# Designing a minibinder for a GNAT family N-acetyltransferase

How does a small protein grip a surface that mixes charged side chains, exposed backbone and hydrophobic patches? Every polar group it buries gives up water and needs a new partner. That is the problem posed by this site on a GNAT family N-acetyltransferase from Bacillota.

Target sequence: MKIRLFEENDIKPIYELLKNELGYEVDYSLFVLRVEEMIKNNYLINVACIENKVVGFIGIEVSYVFELPKQIMRVNALAVDKNYQNKGIGKHLIQEVEKYAKTNNMAAITLNSGISRKTAHIFYEKQGYSKKGYSFIKYLK

Starting binder, 70 residues: GLSEEERRAQYRKENDALNKKDIELKKKRDEAARNGEPHKYDKEFEKLQKEYDALIAKFPGMVDDDPPAQ

Predicted starting complex, target first:
């Protein structure tokens, strides 16, 4: 298994992972434009490959917050192909971005996990993450 | 009793089913919220949380190898 930076040919495999694992319903042509815009705006994407097949990805964003003296990393998306799940690929994807954050002297890594997903909460707490607060959303018309 | 391998497989099957429920319920909540009803599915989320609690109790000490998709 190899983990590497995103390449243009990975757009379609990533789209399929989002559809299959997260129920993503955005049209492919709009998705391509979205990915191009994300890359321009401090998004980084790593893919996990087995025998040149993309089997997983992680999407992260780097930014500042006023309360911390250095940049932070936010994990915005993670998915692993259902036929490759439970083999540590997702854990490895997380660990590689943690290493990147440490190498770049970032202050913290953050992510959101759904209120109900208690097994995911246990996973992240065992990886050294702590519950910080609630995330609130308001949809704008 | 179930072997350790069989217990882990059953845990994964049940956890995957709950994760799928969470994905579908979030879609419903997000649509309801866009229509001015952000609390429409609160009871269903409470039930889902209890289902995760029951799963954890059924398989004490079981930990996933990977986080779920998000």
């Amino acid at each position: 298994m190899k983990i590497r930076l995103f390449e243009e040919n990975d757009i379609k495999p990533i789209y399929e992972l989002l559809k299959n694992e997260l129920g993503y319903e955005v049209d492919y042509s709009l998705f391509v434009l979205r990915v191009e815009e994300m890359i321009k705006n401090n998004y980084l994407i790593n893919v996990a490959c087995i025998e040149n097949k993309v089997v997983g990805f992680i999407g992260i964003e780097v930014s500042y917050v006023f309360e911390l003296p250095k940049q932070i990393m936010r994990v915005n998306a993670l998915a692993v192909d259902k036929n490759y799940q439970n083999k540590g690929i997702g854990k490895h994807l997380i660990q590689e971005v943690e290493k990147y954050a440490k190498t770049n002297n970032m202050a913290a890594i953050t992510l959101n996990s759904g209120i109900s997903r208690k097994t995911a909460h246990i996973f992240y707490e065992k990886q050294g993450y702590s519950k910080k607060g609630y995330s609130f959303i308001k949809y704008l018309k | 009793g179930l072997s350790e391998e069989e217990r882990r497989a059953q845990y994964r099957k049940e956890n995957d089913a709950l994760n799928k429920k969470d994905i579908e319920l979030k879609k419903k909540r997000d649509e309801a919220a866009r229509n001015g009803e952000p609390h429409k599915y609160d009871k269903e989320f409470e039930k889902l949380q209890k289902e995760y609690d029951a799963l954890i109790a059924k398989f004490p000490g079981m930990v996933d190898d990977d986080p779920p998709a998000q």

All structures and binding changes here are computational predictions, not measurements. Each mutant is made from the running best and compared with it. Target residues are always identified as such; the others belong to the binder.

## Glutamine in place of Pro68, valine in place of Ala69

Problem: Should this mutant bind worse than the starting design?

Solution: No, it is predicted to bind about as well, so the start remains the running best. In the binder's tail, Pro68 lies against target Arg117 and Ala120, whereas Gln68 turns toward target Glu21 and Leu22. Val69 pairs its backbone with target Leu78, but Asp66 loses hydrogen bonds to the target. The gains and losses may cancel.

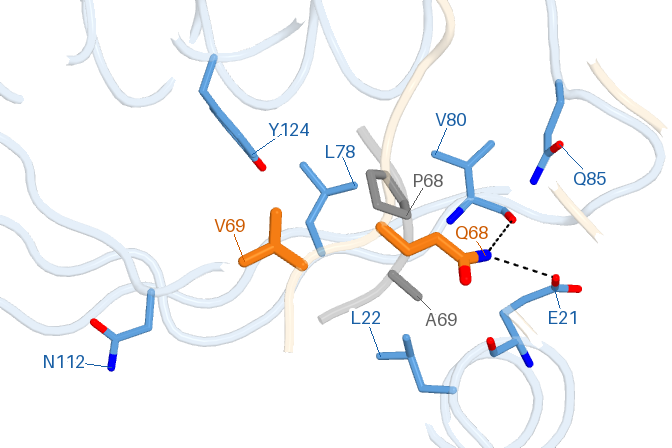
Glutamine in place of Pro68 and valine in place of Ala69 near target Leu22 and Leu78, with the old binder overlaid on the new pose (old side chains gray, new orange, target blue). Throughout, dashed lines are the polar contacts of just the one model drawn; some don't hold up in repeat predictions, and the text doesn't count them.

## Histidine in place of Asn15, glutamate in place of Asp22

Problem: Does this mutant bind more tightly or more loosely?

Solution: More loosely, by prediction. Both first-helix positions keep their partners: a hydrogen bond to target Thr119 from position 15, and a salt bridge to target Arg117 from position 22. Tyr11 loses its hold on target Thr119, but the contacts offer no clear explanation.

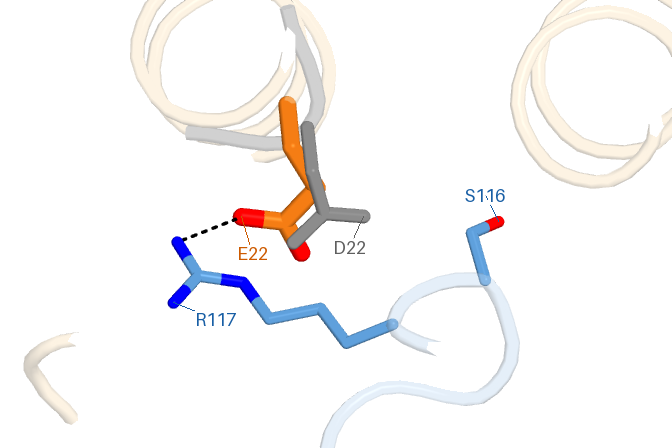
Glutamate in place of Asp22, beside target Ser116 and Arg117.

## Glycine in place of Gln49, leucine in place of Asp64

Problem: Up, down or flat: where does binding go?

Solution: Predicted binding goes up, and both mutations are carried forward. Gly49, in the second helix, largely gives up glutamine's contact with target Ser116. In the tail, Leu64 rests against target Thr119, which aspartate only grazes. A hydrophobic side chain probably costs less to bury there than a charge, though either mutation could contribute.

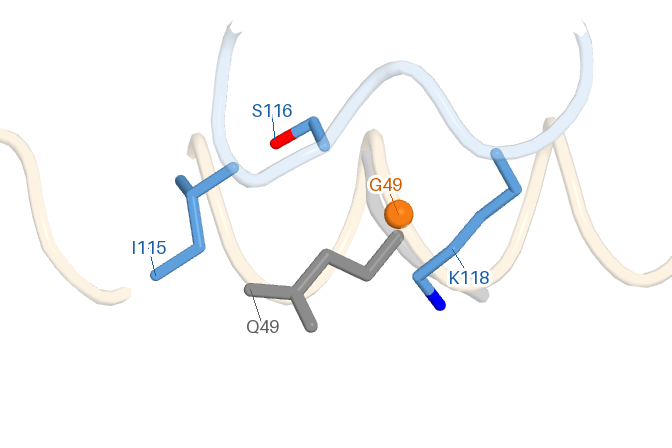
Glycine in place of Gln49, near target Ser116 and Lys118.

## Alanine in place of Glu5, threonine in place of Arg12, glutamine in place of Pro68, serine in place of Gln70

Problem: Would these mutations help or hurt?

Solution: They help in the prediction, and all four join the running best. Position 5 has no lasting contact either way. Where Arg12 leans on target Asn86, Thr12 hydrogen-bonds to it and touches target Gln85. Gln68 moves to target Leu22. Ser70 surrenders glutamine's hydrogen bonds, and the backbone pairing with target Leu78 passes to Ala69. The shifted tail may fit better, but no mutation is tested alone.

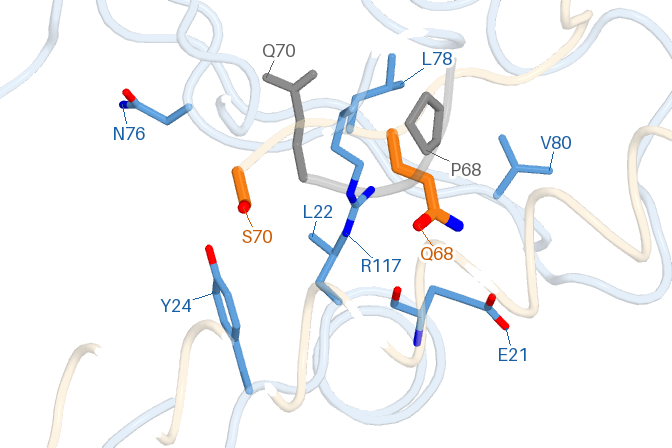
Serine in place of Gln70 and glutamine in place of Pro68, near target Leu22, Asn76 and Leu78.

## Glutamate in place of Asp65, valine in place of Ala69

Problem: Should we expect worse binding than the running best?

Solution: No, binding is predicted to improve, and both mutations stay. Glu65 still touches target Asn86 but drops a backbone bond to target Lys91. Val69 keeps alanine's backbone pairing and adds contact along the target strand from Val75 to Leu78. Branched valine suits an extended backbone, which may pay off now that position 69 already pairs with that strand.

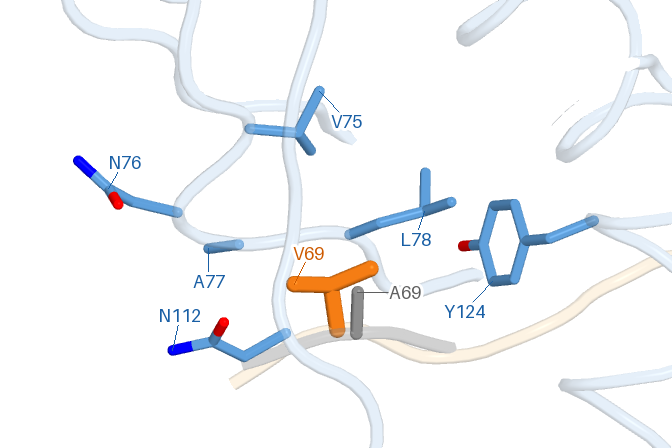
Valine in place of Ala69, beside target Val75 through Leu78.

## Tyrosine in place of Gln68, methionine in place of Val69

Problem: Is the grip tighter or looser?

Solution: The predicted grip is far looser. Tyr68 loses glutamine's hydrogen bond to the backbone of target Glu21, while Met69 reaches target Leu111 and Tyr124. Asp22 also loses its salt bridge to target Arg117, suggesting that the bulkier tail disturbs its neighbours.

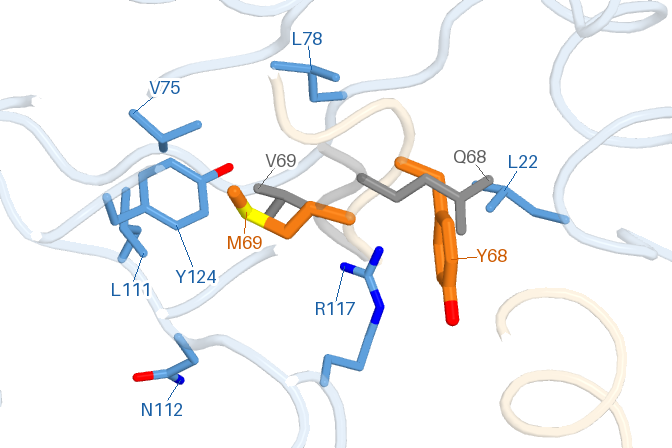
Methionine in place of Val69 and tyrosine in place of Gln68, near target Leu22, Leu111 and Arg117.

## Asparagine in place of Tyr11 and Asp22, aspartate in place of Tyr52, arginine in place of Asp66

Problem: Does binding go up, go down or stay flat?

Solution: Far down in the prediction, with no reliable placement of the binder. The old contacts offer clues: Asp22 pairs with target Arg117, Tyr52 covers target Ser116 through Thr119, and Asp66 bonds to the backbone of target Asn86 and Gly90. Arginine's side chain cannot accept such hydrogen bonds, one of several plausible costs.

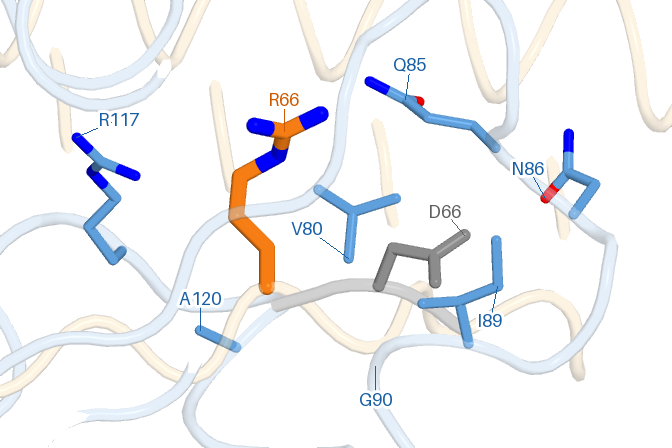
Arginine in place of Asp66, overlaid on the earlier pose near target Asn86 and Gly90.

## Glutamine in place of Arg8, tryptophan in place of Arg34, lysine in place of Glu65, methionine in place of Gln68

Problem: Does this combination help or hurt?

Solution: It hurts predicted binding. Trp34 extends its contact from target Tyr139 to target Leu140 and Lys141, and Lys65 gains a backbone bond. However, Gln8 nearly leaves target Asn86, and Met68 lacks glutamine's hydrogen bonds to target Glu21 and Arg117. Those losses may outweigh the added surface.

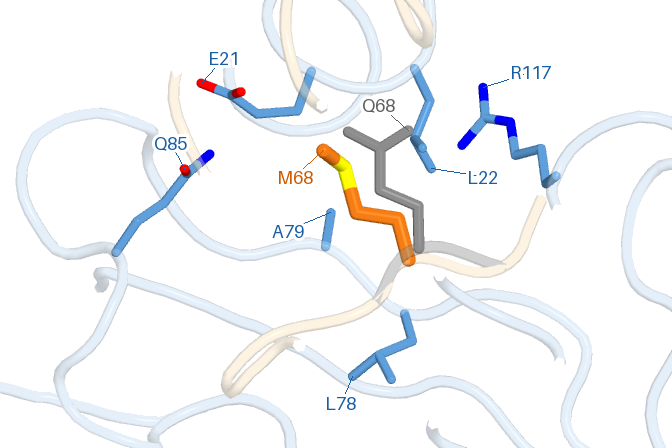
Methionine in place of Gln68, near target Glu21, Leu22 and Arg117.

## Tryptophan in place of Asp22 and Gly49, asparagine in place of Arg34, lysine in place of Tyr52

Problem: Should this mutant bind worse than the running best?

Solution: Yes, it is predicted to be far worse, and its position on the target is uncertain. Trp22 cannot form aspartate's salt bridge, and Lys52 would replace an aromatic ring with positive charge beside target Arg117 and Lys118. Both are plausible liabilities.

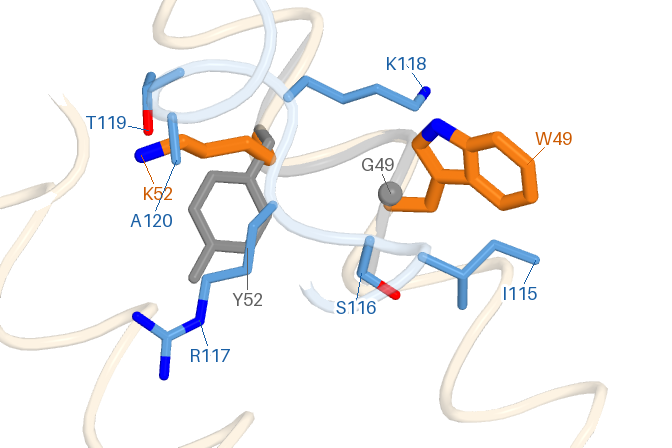
Lysine in place of Tyr52 and tryptophan in place of Gly49, overlaid on the earlier pose beside target Ile115 through Ala120.

## Lysine in place of Thr12, serine in place of Asn19, aspartate in place of Leu64 and Pro67

Problem: Would you expect tighter or looser binding?

Solution: Much looser, as modelled. Leu64 covers target Thr119 and Ala120, and Pro67 meets target Phe123 and Tyr124; the aspartates give up that packing, probably because their charges prefer water. Lys12 trades threonine's partners for the backbone of target Lys82, while Ser19 still bonds to target Arg117.

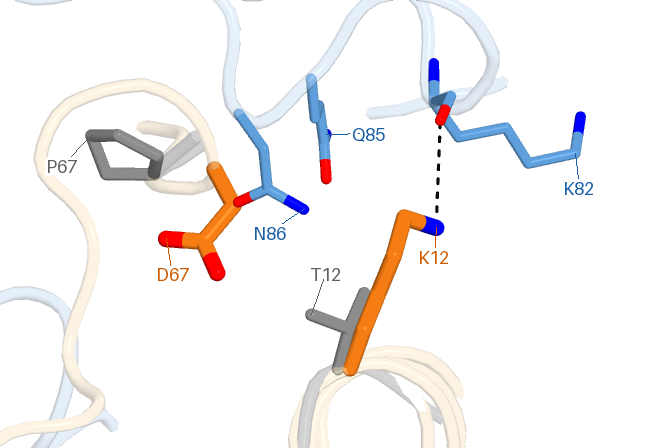
Aspartate in place of Pro67 and lysine in place of Thr12, with target Lys82, Gln85 and Asn86 and the old binder overlaid on the new pose.

## Leucine in place of Ile23, glutamine in place of Leu64

Problem: Up, down or flat for this pair?

Solution: Computed binding goes sharply down. Leu23 still touches target Leu22, and Gln64 even adds hydrogen bonds to target Thr119 and Ala120, though Asn19 loses its bond to target Arg117. New hydrogen bonds may not repay the loss of hydrophobic leucine at position 64, but the contacts leave the cause open.

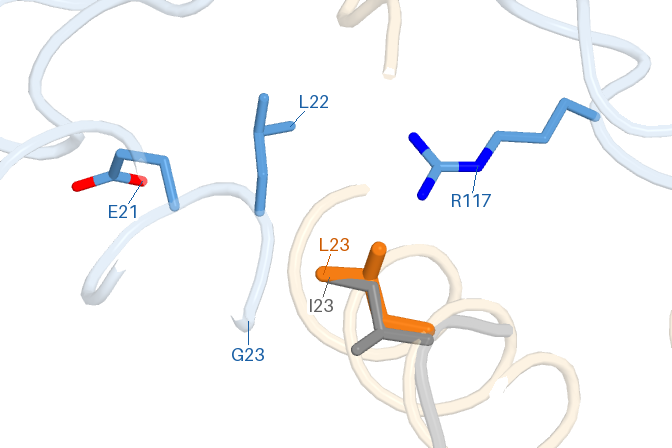
Leucine in place of Ile23, near target Leu22 and Arg117.

## Threonine in place of Asp16, asparagine in place of Asp22, phenylalanine in place of Pro67 and Val69

Problem: Would the interaction be helped or hurt?

Solution: Badly hurt, the prediction says. The phenylalanines keep the old partners and add others. But Thr16 loses the hydrogen bond to target Gln85, and neutral Asn22 loses the salt bridge to target Arg117. Extra bulk apparently fails to compensate, and may itself crowd the tail.

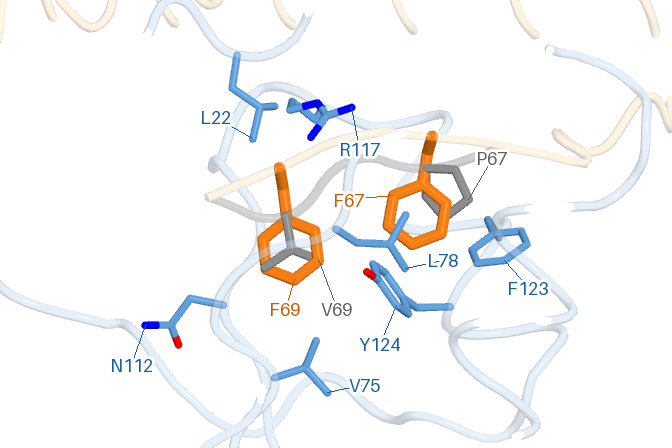
Phenylalanine in place of Val69 and Pro67, near target Leu78, Phe123 and Tyr124.

## Serine in place of Phe45, phenylalanine in place of Gln68

Problem: Should this pair bind worse than the running best?

Solution: Yes, far worse by prediction. Phe68 touches target Glu21, Leu22 and Ala79 but cannot supply glutamine's side-chain hydrogen bonds. Ser45 keeps the backbone bond to target Ser116, although losing the ring might weaken the binder's own fold.

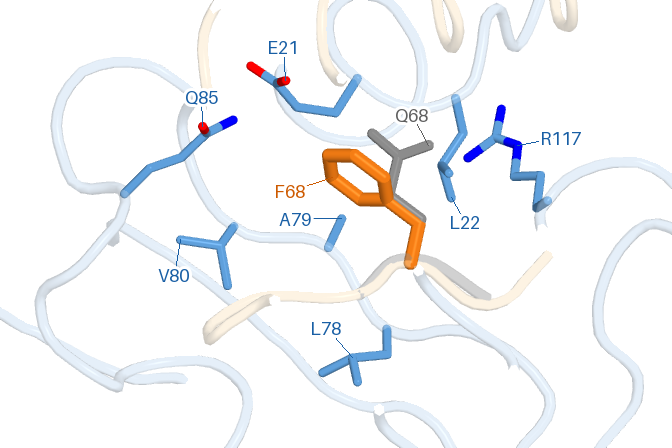
Phenylalanine in place of Gln68, near target Glu21, Leu22 and Ala79.

## Glutamate in place of Asp22, lysine in place of Ile23

Problem: Does this mutant hold more tightly or more loosely?

Solution: It is expected to hold more loosely. Glu22 keeps the salt bridge, and Lys23 adds a bond to the backbone of target Glu21, while Lys27 loses its bond to target Gly23. Both mutants containing Glu22 fall behind, hinting that the shorter acid fits better, though neither isolates it.

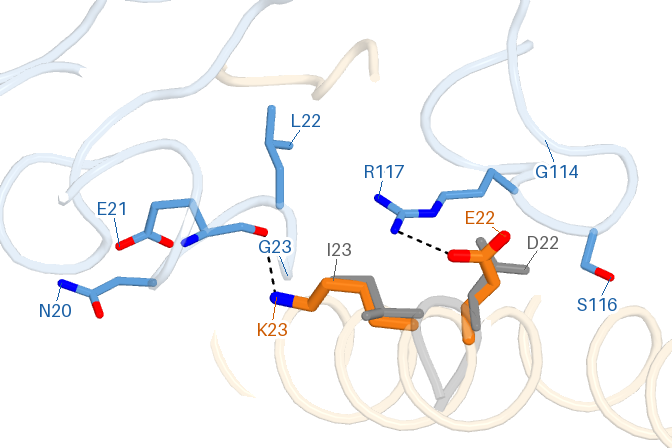
Lysine in place of Ile23 and glutamate in place of Asp22, near target Glu21, Leu22 and Arg117.

## Asparagine in place of Arg8 and Thr12, threonine in place of Asn15, histidine in place of Glu65

Problem: Is binding up, down or flat?

Solution: Predicted binding is steeply down. Asn12 preserves threonine's contacts, and His65 hydrogen-bonds to target Asn86. Yet Asn8 scarcely reaches that residue, and Thr15 loses asparagine's bond to target Thr119, so the first helix may be less well anchored.

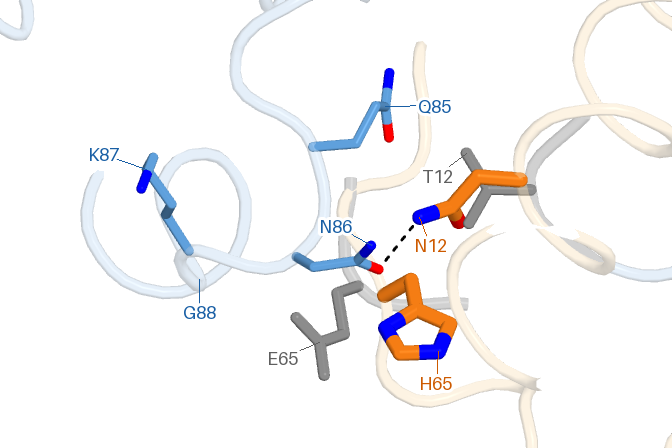
Histidine in place of Glu65 and asparagine in place of Thr12, beside target Gln85 through Gly88.

## Glutamate in place of Lys20, aspartate in place of Glu65, threonine in place of Asp66, isoleucine in place of Val69

Problem: Do these mutations help or hurt?

Solution: They greatly hurt modelled binding. Glu20 removes a positive charge near target Lys82, and Ile69 reaches target Leu111 and Tyr124. Thr66, however, loses aspartate's bonds to the backbone of target Asn86 and Gly90. Asp65 bonds to the same loop, but may be a poor substitute for an acid at position 66.

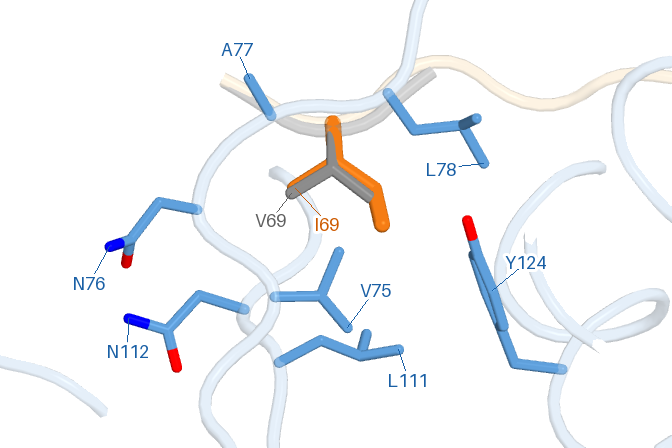
Isoleucine in place of Val69, near target Val75, Leu111 and Tyr124.

## Phenylalanine in place of Tyr11, glycine in place of Thr12, methionine in place of Asn15, threonine in place of Ser70

Problem: Should we expect this mutant to bind worse?

Solution: Yes, much worse in the prediction. Phe11 leaves target Thr119, Met15 touches it without asparagine's hydrogen bond, and Gly12 abandons target Gln85 and Asn86. Thr70 meets target Leu22 just as serine does, so the helix mutations are the likelier cause.

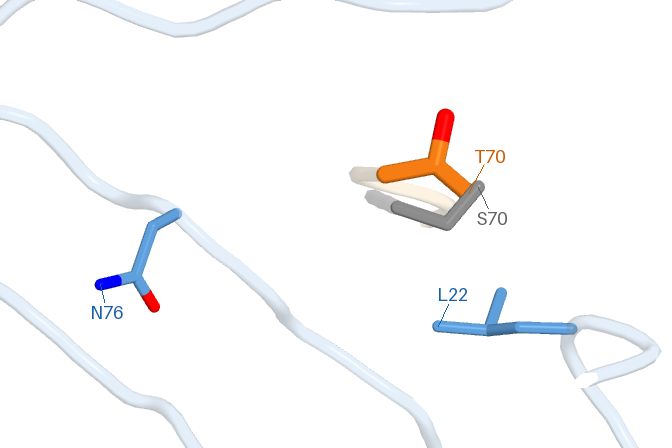
Threonine in place of Ser70, near target Leu22 and Asn76.

## Aspartate in place of Thr12, arginine in place of Lys26

Problem: Tighter or looser than the running best?

Solution: Far looser, as computed. Asp12 keeps the hydrogen bond to target Asn86 but loses contact with target Gln85. Lys26 has no steady partner, whereas Arg26 brings its charge close to target Arg117, where repulsion may add to the cost.

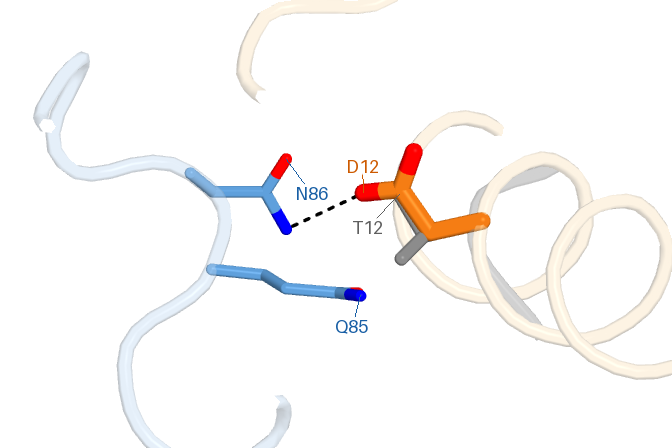
Aspartate in place of Thr12, beside target Gln85 and Asn86.

## What this target wants from a binder

The best design overall is the fifth mutant, predicted to bind far better than the start. It carries Ala5, Thr12, Gly49, Leu64, Glu65, Gln68, Val69 and Ser70.

Final sequence: GLSEAERRAQYTKENDALNKKDIELKKKRDEAARNGEPHKYDKEFEKLGKEYDALIAKFPGMVLEDPQVS

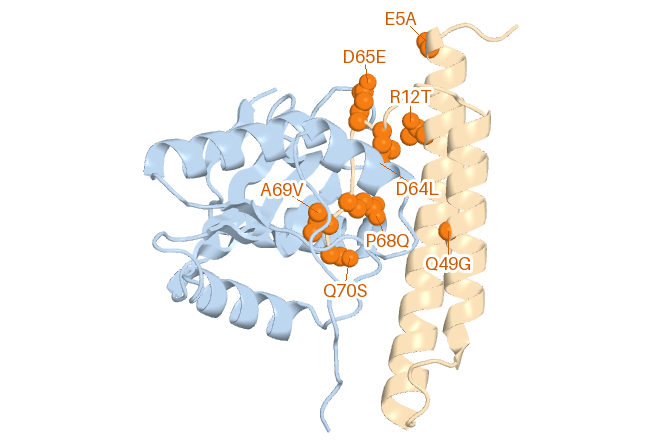
The final complex, with the target pale blue, the binder pale orange and side chains that differ from the start as orange spheres.

Because mutations arrive in groups, preferences at single positions are inferences. On the helices, the predictions favor Asp22 opposite target Arg117 and aromatic Tyr52 across target Ser116 through Thr119. They also favor compact hydrogen-bonding side chains: Thr12 for target Asn86, Asn15 for target Thr119 and Asn19 for target Arg117.

In the tail, they favor hydrophobic Leu64 against target Thr119 and Ala120, acidic Asp66 at the target's loop backbone, and Pro67 against target Phe123 and Tyr124. Polar Gln68 links target Glu21 and Arg117, and small, branched Val69 lies along the target strand.

The predictions argue against new positive charge near target Arg117, polar replacements for Leu64, and extra bulk at positions 67 to 69. Above all, they favor preserving well-matched polar partners over simply touching more of the target.